Target, an HMA domain-containing protein from Dyella (possibly a single domain of it): MRLYTRVLIAAKPETYSQAETDELRSTIASAPGIEEIASVSKHFKGGYDVVVQLTEDSVESFLGFLWKAGYRSAI

Starting design, a 73-residue minibinder: SGKEFVSELFKFLLANQGNPNAAKGKASVLVQKYVDANPKDRKTVISELKKHIGKLPKDFQELIDVLIAHLES

This is the structural model for those sequences.
């Protein structure tokens, strides 16, 4: 089943630069099970608030992939 | 109860130090499911996470920090 899942990513606080955002999008797009990156926006506590479309059974592995890539993340 | 949930979550993390990235992914899903099913326990889960975070290896402490930040948002 496809889900739109909101993910908090605790990014480095220095900037929401185009380069940092592009790197994040590229990393997420390479994750297994990702069908769409619906949005990437600034989280009010710092970091990124990301909405992705993926299958329900991919959520755990997606989060594991993000942690392996160095992104502190949670849903 | 939220206290029991956090205790079991910490036991799970300590038992899965051999595969820490997968453990972190599962832990986030477990927290989300518990709090969605038991919204009145949210504050207890937050307080127990903060109270006991020092008992975990530093790598897992980073996970707990993100979980707290997300729960408080």
């Amino acid at each position: 089943m496809r889900l739109y899942t909101r993910v908090l990513i605790a990014a480095k606080p220095e900037t929401y630069s185009q380069a940092e955002t592009d790197e994040l999008r590229s990393t997420i797009a390479s994750a297994p099970g990702i069908e769409e990156i619906a949005s990437v926006s600034k989280h009010f506590k710092g970091g990124y608030d990301v909405v992705v479309q993926l299958t329900e059974d991919s959520v755990e592995s997606f989060l594991g992939f993000l942690w392996k890539a160095g992104y502190r993340s949670a849903i | 109860s939220g206290k029991e949930f956090v205790s079991e979550l910490f036991k799970f993390l300590l038992a899965n130090q051999g595969n820490p990235n997968a453990a972190k992914g599962k832990a986030s899903v477990l927290v989300q499911k518990y709090v969605d099913a038991n919204p009145k326990d949210r504050k207890t889960v937050i307080s127990e996470l903060k109270k006991h975070i020092g008992k975990l290896p530093k790598d897992f402490q980073e996970l707990i920090d993100v979980l707290i930040a997300h729960l408080e948002s």

The binder meets the target mainly through its second and fourth helices. On one side of the site is a target helix carrying Glu60, Gly64, Trp67 and Lys68. On the other is the target's tail, Arg72 to Ile75, along with Leu8 on a strand and Phe44 in a loop.

All structures here are computed, and each effect described rests on how a structure prediction model rates the interface, with nothing measured. Residues below belong to the binder unless marked as the target's. Each round edits the best design so far, called the reference.

## Round 1: Ser28 and Leu67

What happens on changing serine 28 to glycine and leucine 67 to aspartate?

Result: The variant is predicted to bind far more weakly, and cannot be placed reliably on the target. Ser28, on helix 2, had touched target Ala74 and hydrogen-bonded to the backbone of target Ile75. Glycine has no hydroxyl, while aspartate puts a charge where Leu67, on helix 4, grazed target Ala74. Either could be responsible.

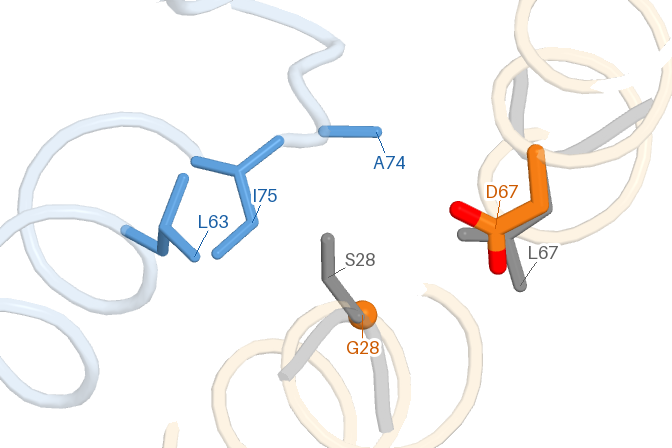
Serine 28 to glycine and leucine 67 to aspartate, overlaid on the reference pose by target Leu63, Ala74 and Ile75, with old side chains gray, new ones orange and target residues blue. In every panel, a dashed line is a polar contact in that particular model; only those that persist from model to model count as bonds in the text.

## Round 2: Leu63 and His70

How about leucine 63 to valine with histidine 70 to tyrosine?

Result: Predicted binding is weaker. On helix 4, Val63 still meets target Trp67. Tyr70 keeps target Leu8 but loses histidine's contacts with target Ala74 and Ile75, including a backbone hydrogen bond. Glu62 also parts from target Arg72, so a looser hold on the tail may be the cause.

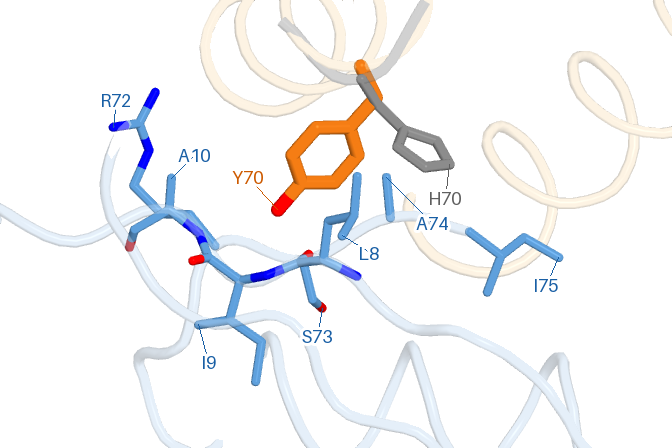
Histidine 70 to tyrosine, near target Leu8, Ala74 and Ile75.

## Round 3: Ser28 and Leu63

What follows from serine 28 to arginine and leucine 63 to lysine?

Result: This pair is expected to bind much more weakly, and no dependable complex emerges. Arginine may not fit serine's place beside target Ala74 and Ile75, and lysine brings charge to a hydrophobic contact with target Trp67. Their effects cannot be separated.

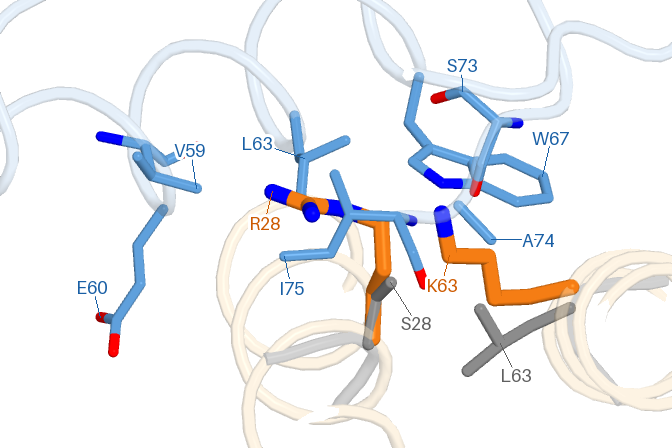
Serine 28 to arginine and leucine 63 to lysine, overlaid on the reference pose by target Trp67, Ala74 and Ile75.

## Round 4: Val66

What does valine 66 to tryptophan do?

Result: The design is predicted to bind far more weakly. From helix 4, valine touched target Trp67, Arg72, Ser73 and Ala74. Tryptophan keeps these and adds target Leu8, Ile9 and Ala10. The contacts alone don't explain the drop, though the large ring may crowd the interface.

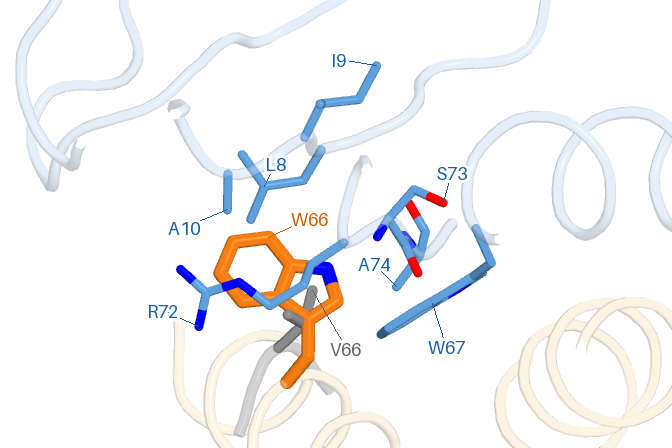
Valine 66 to tryptophan, among target Leu8 to Ala10, Trp67 and Arg72 to Ala74.

## Round 5: Asn21

Does asparagine 21 to aspartate make a difference?

Result: Predicted binding is about the same, so the reference stays. On helix 2, Asp21 loses target Gly64 but still touches target Trp67 and Lys68. A negative charge near that lysine brings no evident gain.

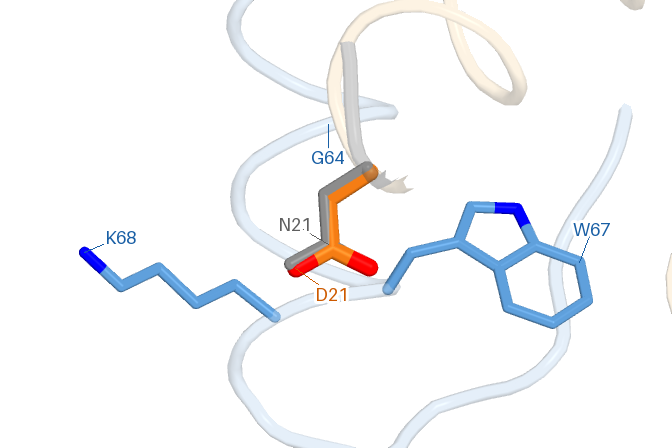
Asparagine 21 to aspartate, beside target Gly64, Trp67 and Lys68.

## Round 6: Glu62

What comes of changing glutamate 62 to arginine?

Result: The variant is modelled as binding far more weakly, with its placement uncertain. Glu62, on helix 4, lay against target Trp67 and Arg72. Reversing its charge plausibly sets two arginines repelling each other.

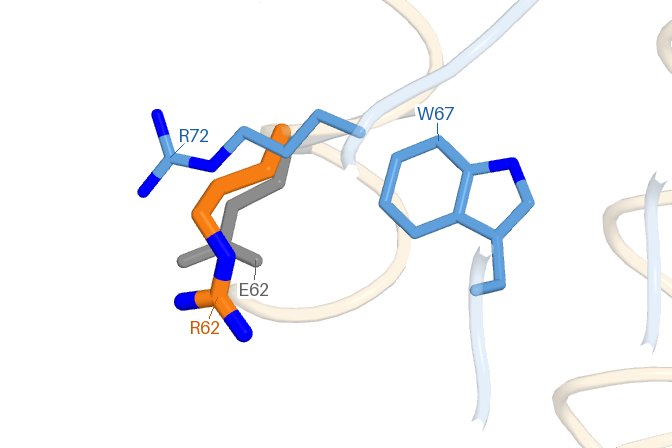
Glutamate 62 to arginine, overlaid on the reference pose by target Trp67 and Arg72.

## Round 7: Asn21 and Leu63

How does asparagine 21 to aspartate fare alongside leucine 63 to tyrosine?

Result: Much weaker binding is predicted. Both new residues touch target Trp67, and helix 4 gains contacts with target Arg6, Leu8 and Ala74. However, target Ile75 loses its hydrogen bond from Ser28 and its contact with Gln32, and Glu62 leaves target Arg72. Since Asp21 alone was neutral, the bulky tyrosine is the likelier cause.

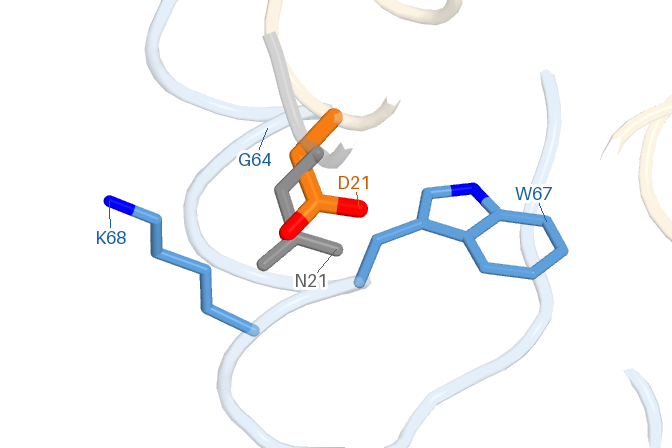
Asparagine 21 to aspartate, with target Gly64, Trp67 and Lys68.

## Round 8: Leu67 and His70

What about leucine 67 to isoleucine with histidine 70 to valine?

Result: This design is predicted to bind more tightly, and both edits enter the reference. Ile67, like leucine, only brushes target Ala74. Val70 keeps target Leu8, Ala74 and Ile75 without histidine's hydrogen bond, and Val66 loses target Trp67. A compact nonpolar residue may suit the hydrophobic patch at position 70, but neither edit can be credited alone.

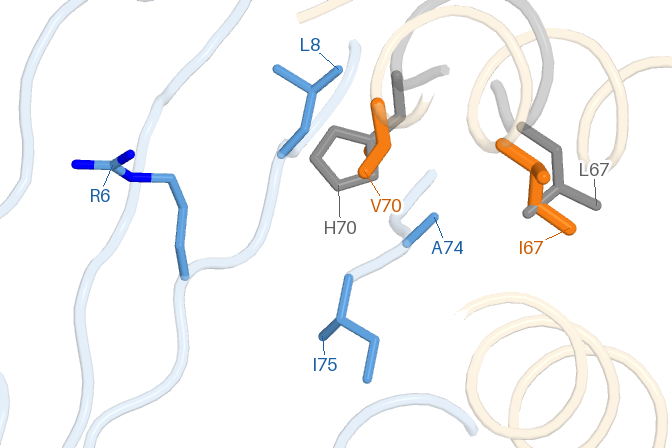
Histidine 70 to valine and leucine 67 to isoleucine, near target Arg6, Leu8, Ala74 and Ile75.

## Round 9: Asn21

What does asparagine 21 to aspartate do in this new reference?

Result: Computed binding is essentially unchanged, and the edit is not kept. Either side chain rests against target Trp67 and Lys68, consistent with their similar shapes.

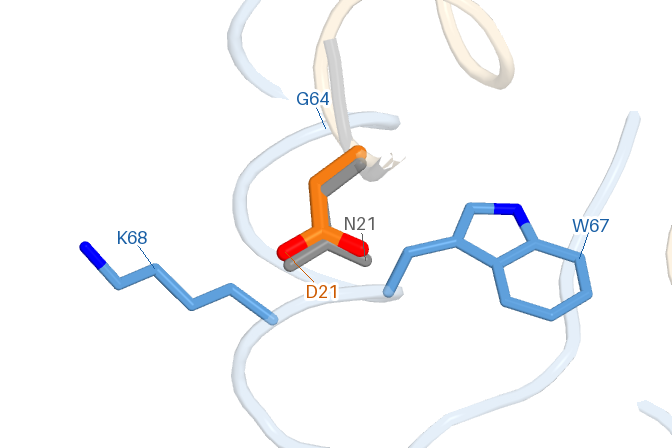
Asparagine 21 to aspartate, next to target Gly64, Trp67 and Lys68.

## Round 10: Leu63

How does the design respond to leucine 63 to phenylalanine?

Result: It is predicted to bind more weakly. Phe63 still touches target Trp67, while Val66 regains that tryptophan and Ile67 settles against target Ala74. These gains don't account for the loss; leucine's shape may simply fit better than a flat ring.

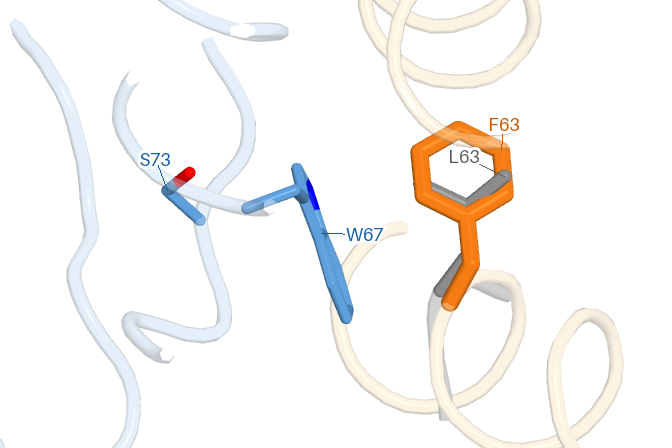
Leucine 63 to phenylalanine, by target Trp67 and Ser73.

## Round 11: Asn21 and Leu63

And asparagine 21 to aspartate combined with leucine 63 to phenylalanine?

Result: The prediction is weaker binding. Position 21 retains target Trp67 and Lys68, and position 63 retains target Trp67. The contacts reveal little, but the single edits point to phenylalanine.

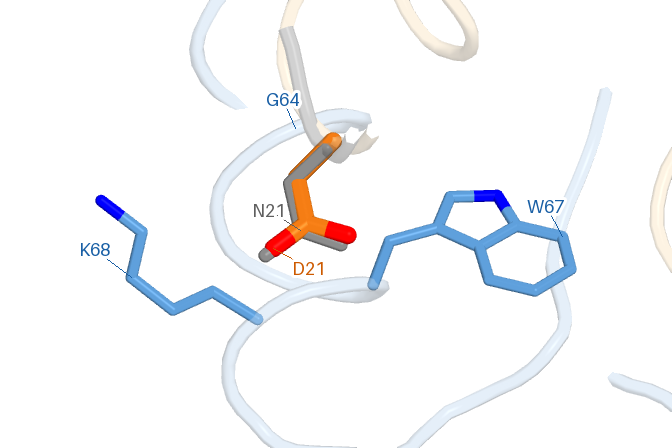
Asparagine 21 to aspartate, alongside target Gly64, Trp67 and Lys68.

## Round 12: Lys24

What is the effect of lysine 24 to arginine?

Result: Modelled binding holds level, and the reference stands. This helix 2 position touches target Trp67 with either residue, and both are long and positively charged.

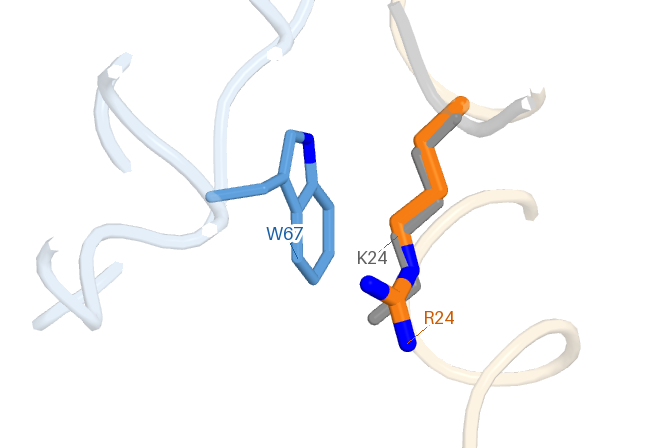
Lysine 24 to arginine, beside target Trp67.

## Round 13: Glu62 and Ser73

What happens with glutamate 62 to proline and serine 73 to histidine?

Result: The variant is expected to bind about as tightly, and neither edit is kept. Pro62 preserves the contacts with target Trp67 and Arg72. At the binder's end, His73 hydrogen-bonds to target His43 as serine did, and adds packing against it and target Arg6. An acid at 62 seems dispensable, unless the edits offset each other.

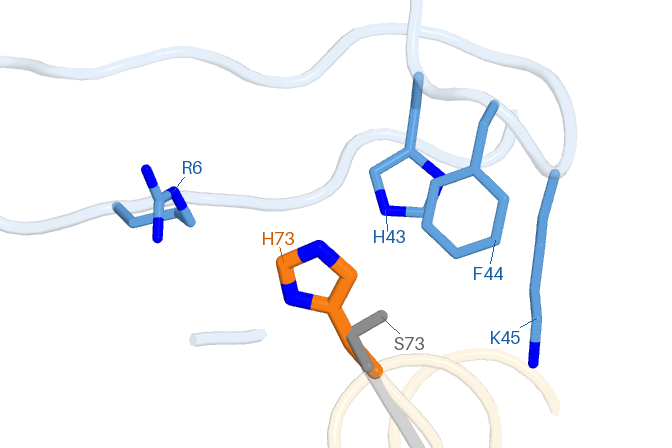
Serine 73 to histidine, near target Arg6, His43, Phe44 and Lys45.

## Round 14: Leu63 and Val66

Where do leucine 63 to tyrosine and valine 66 to isoleucine lead?

Result: Predicted binding is far weaker, with no trustworthy bound arrangement. Leu63 had met target Trp67, and Val66 target Ala10 and Arg72 to Ala74. Both edits add bulk. Tyrosine is suspect after round 7, though isoleucine may contribute.

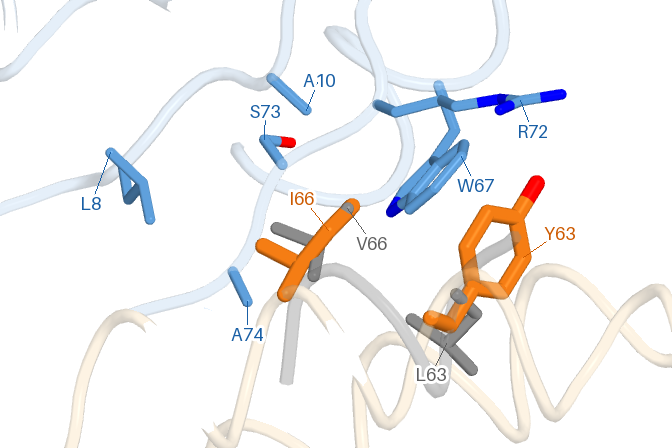
Valine 66 to isoleucine and leucine 63 to tyrosine, with target Ala10, Trp67 and Arg72 to Ala74.

## Round 15: Ser28 and Val70

How do serine 28 to threonine and valine 70 to leucine fare?

Result: Together they are predicted to make the design bind much more weakly. Thr28 still touches target Ala74 but lacks the hydrogen bond to target Ile75, despite having a hydroxyl. Leu70 keeps target Leu8, Ala74 and Ile75. The missing bond or the extra bulk at either position could be to blame.

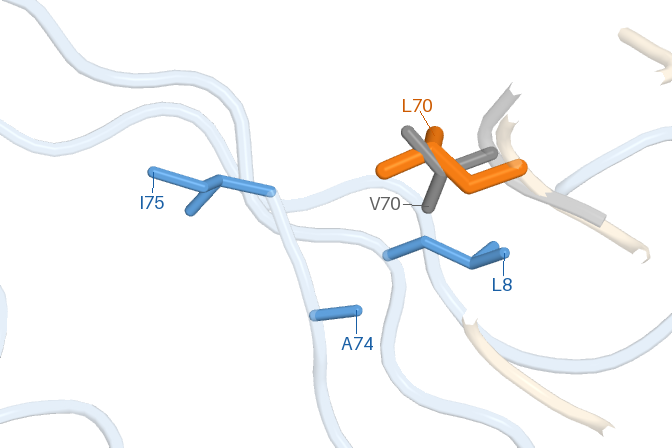
Valine 70 to leucine, by target Leu8, Ala74 and Ile75.

## Round 16: Lys24

What does lysine 24 to alanine do?

Result: Tighter binding is predicted, and Ala24 joins the reference. It still touches target Trp67, which now also meets Pro20 and Asp59. Lys26 gains a salt bridge to target Glu60, while Asn21 loses target Lys68. Removing the long side chain probably lets the tryptophan nestle closer to the binder.

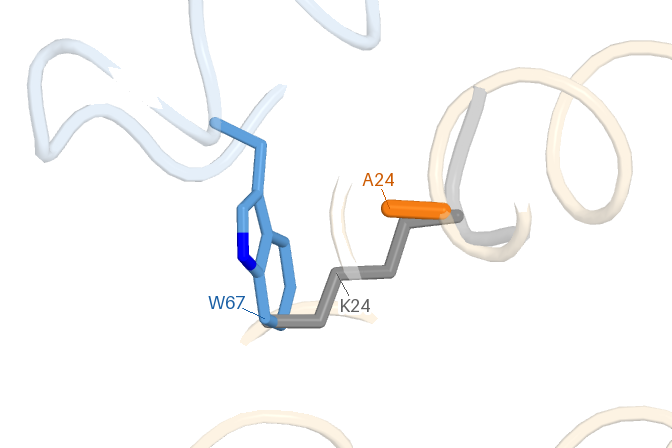
Lysine 24 to alanine, beside target Trp67.

## Round 17: Gln32

Does glutamine 32 to arginine change anything?

Result: Predicted binding stays much the same, so glutamine remains. On helix 2, arginine keeps the contact with target Ile75 and adds a hydrogen bond to its backbone. The cost of ordering a flexible side chain may cancel that gain.

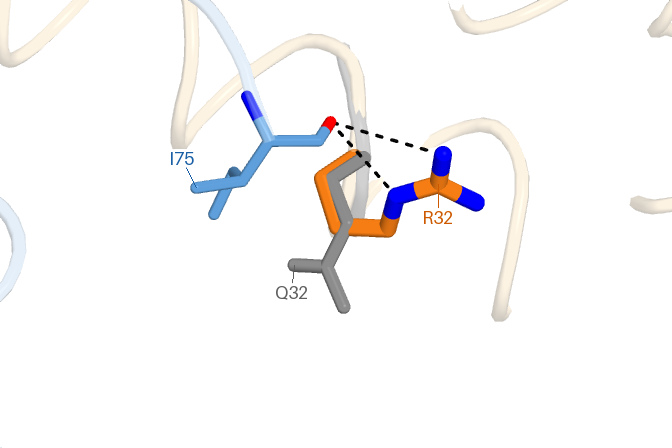
Glutamine 32 to arginine, next to target Ile75.

## Round 18: Ala24

What about alanine 24 to tyrosine?

Result: The design is computed to bind far more weakly. Tyr24 touches target Trp67, but Pro20 and Asn21 both lose it, and Asn21 also loses target Gly64. The ring appears to fill the room that alanine left.

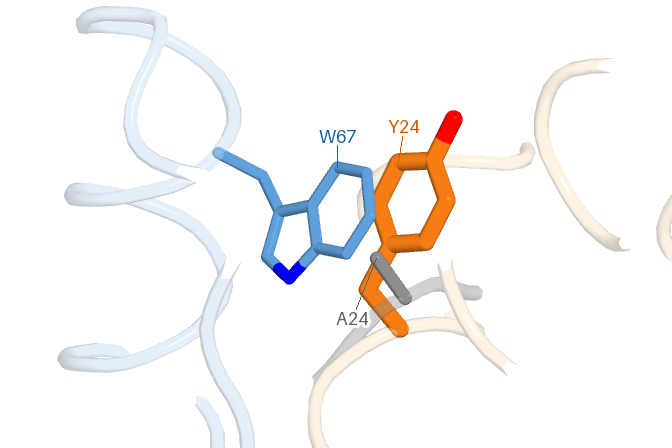
Alanine 24 to tyrosine, beside target Trp67.

## Round 19: Leu63

How does leucine 63 to aspartate turn out?

Result: It is predicted to bind more weakly, and the reference is unchanged. Contact with target Trp67 persists, but a short, charged side chain is probably a poorer partner for that ring than leucine.

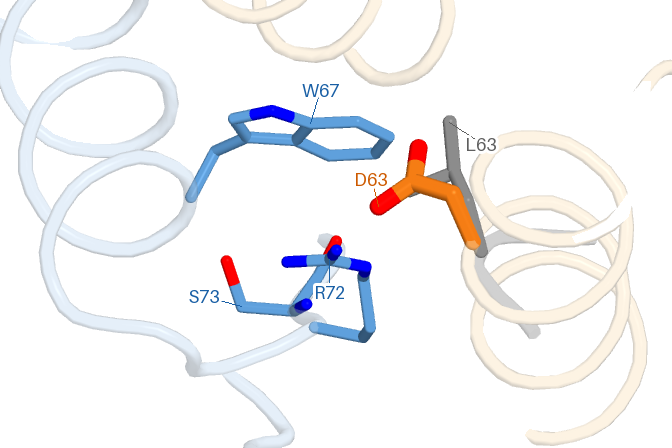
Leucine 63 to aspartate, near target Trp67, Arg72 and Ser73.

## What this target wants

The best design comes from round 16 and is predicted to bind more tightly than the start, with a confidently modelled interface. It carries lysine 24 to alanine, leucine 67 to isoleucine and histidine 70 to valine.

Final design: SGKEFVSELFKFLLANQGNPNAAAGKASVLVQKYVDANPKDRKTVISELKKHIGKLPKDFQELIDVIIAVLES

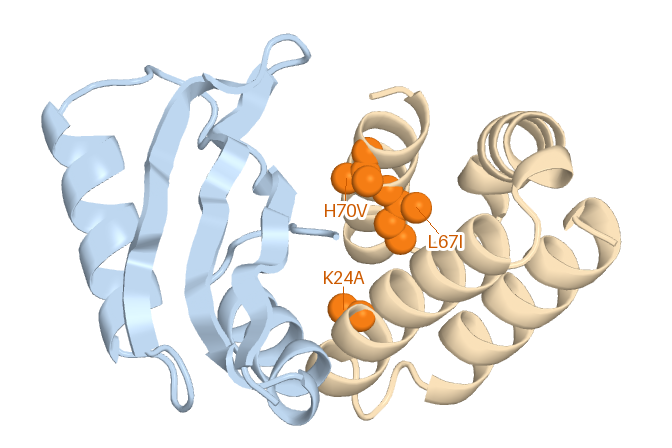
The final complex, with the target pale blue, the binder pale orange and side chains that differ from the start as orange spheres.

The predictions favor making room for target Trp67, which ends up surrounded by Pro20, Asn21, Ala24, Asp59, Phe60 and Leu63. Position 24 does best with little alanine and position 63 with leucine. Every variant replacing that leucine fares worse, whether the substitute is smaller, aromatic or charged.

Along the target's tail, they favor compact side chains: Ser28 with its hydrogen bond to the backbone of target Ile75, Val66, and the nonpolar pair Ile67 and Val70. Modelled salt bridges frame this core, joining Lys26 to target Glu60, Asp59 and Glu62 to target Arg72, and Glu72 to target Lys45. Positions 21, 32 and 73 appear to tolerate the polar swaps tried.

The predictions argue against large rings at 24, 63 and 66, and against arginine at 62. They also suggest leaving Ser28 alone, although it was only changed in pairs. On this surface, a good fit seems to matter more than added contacts.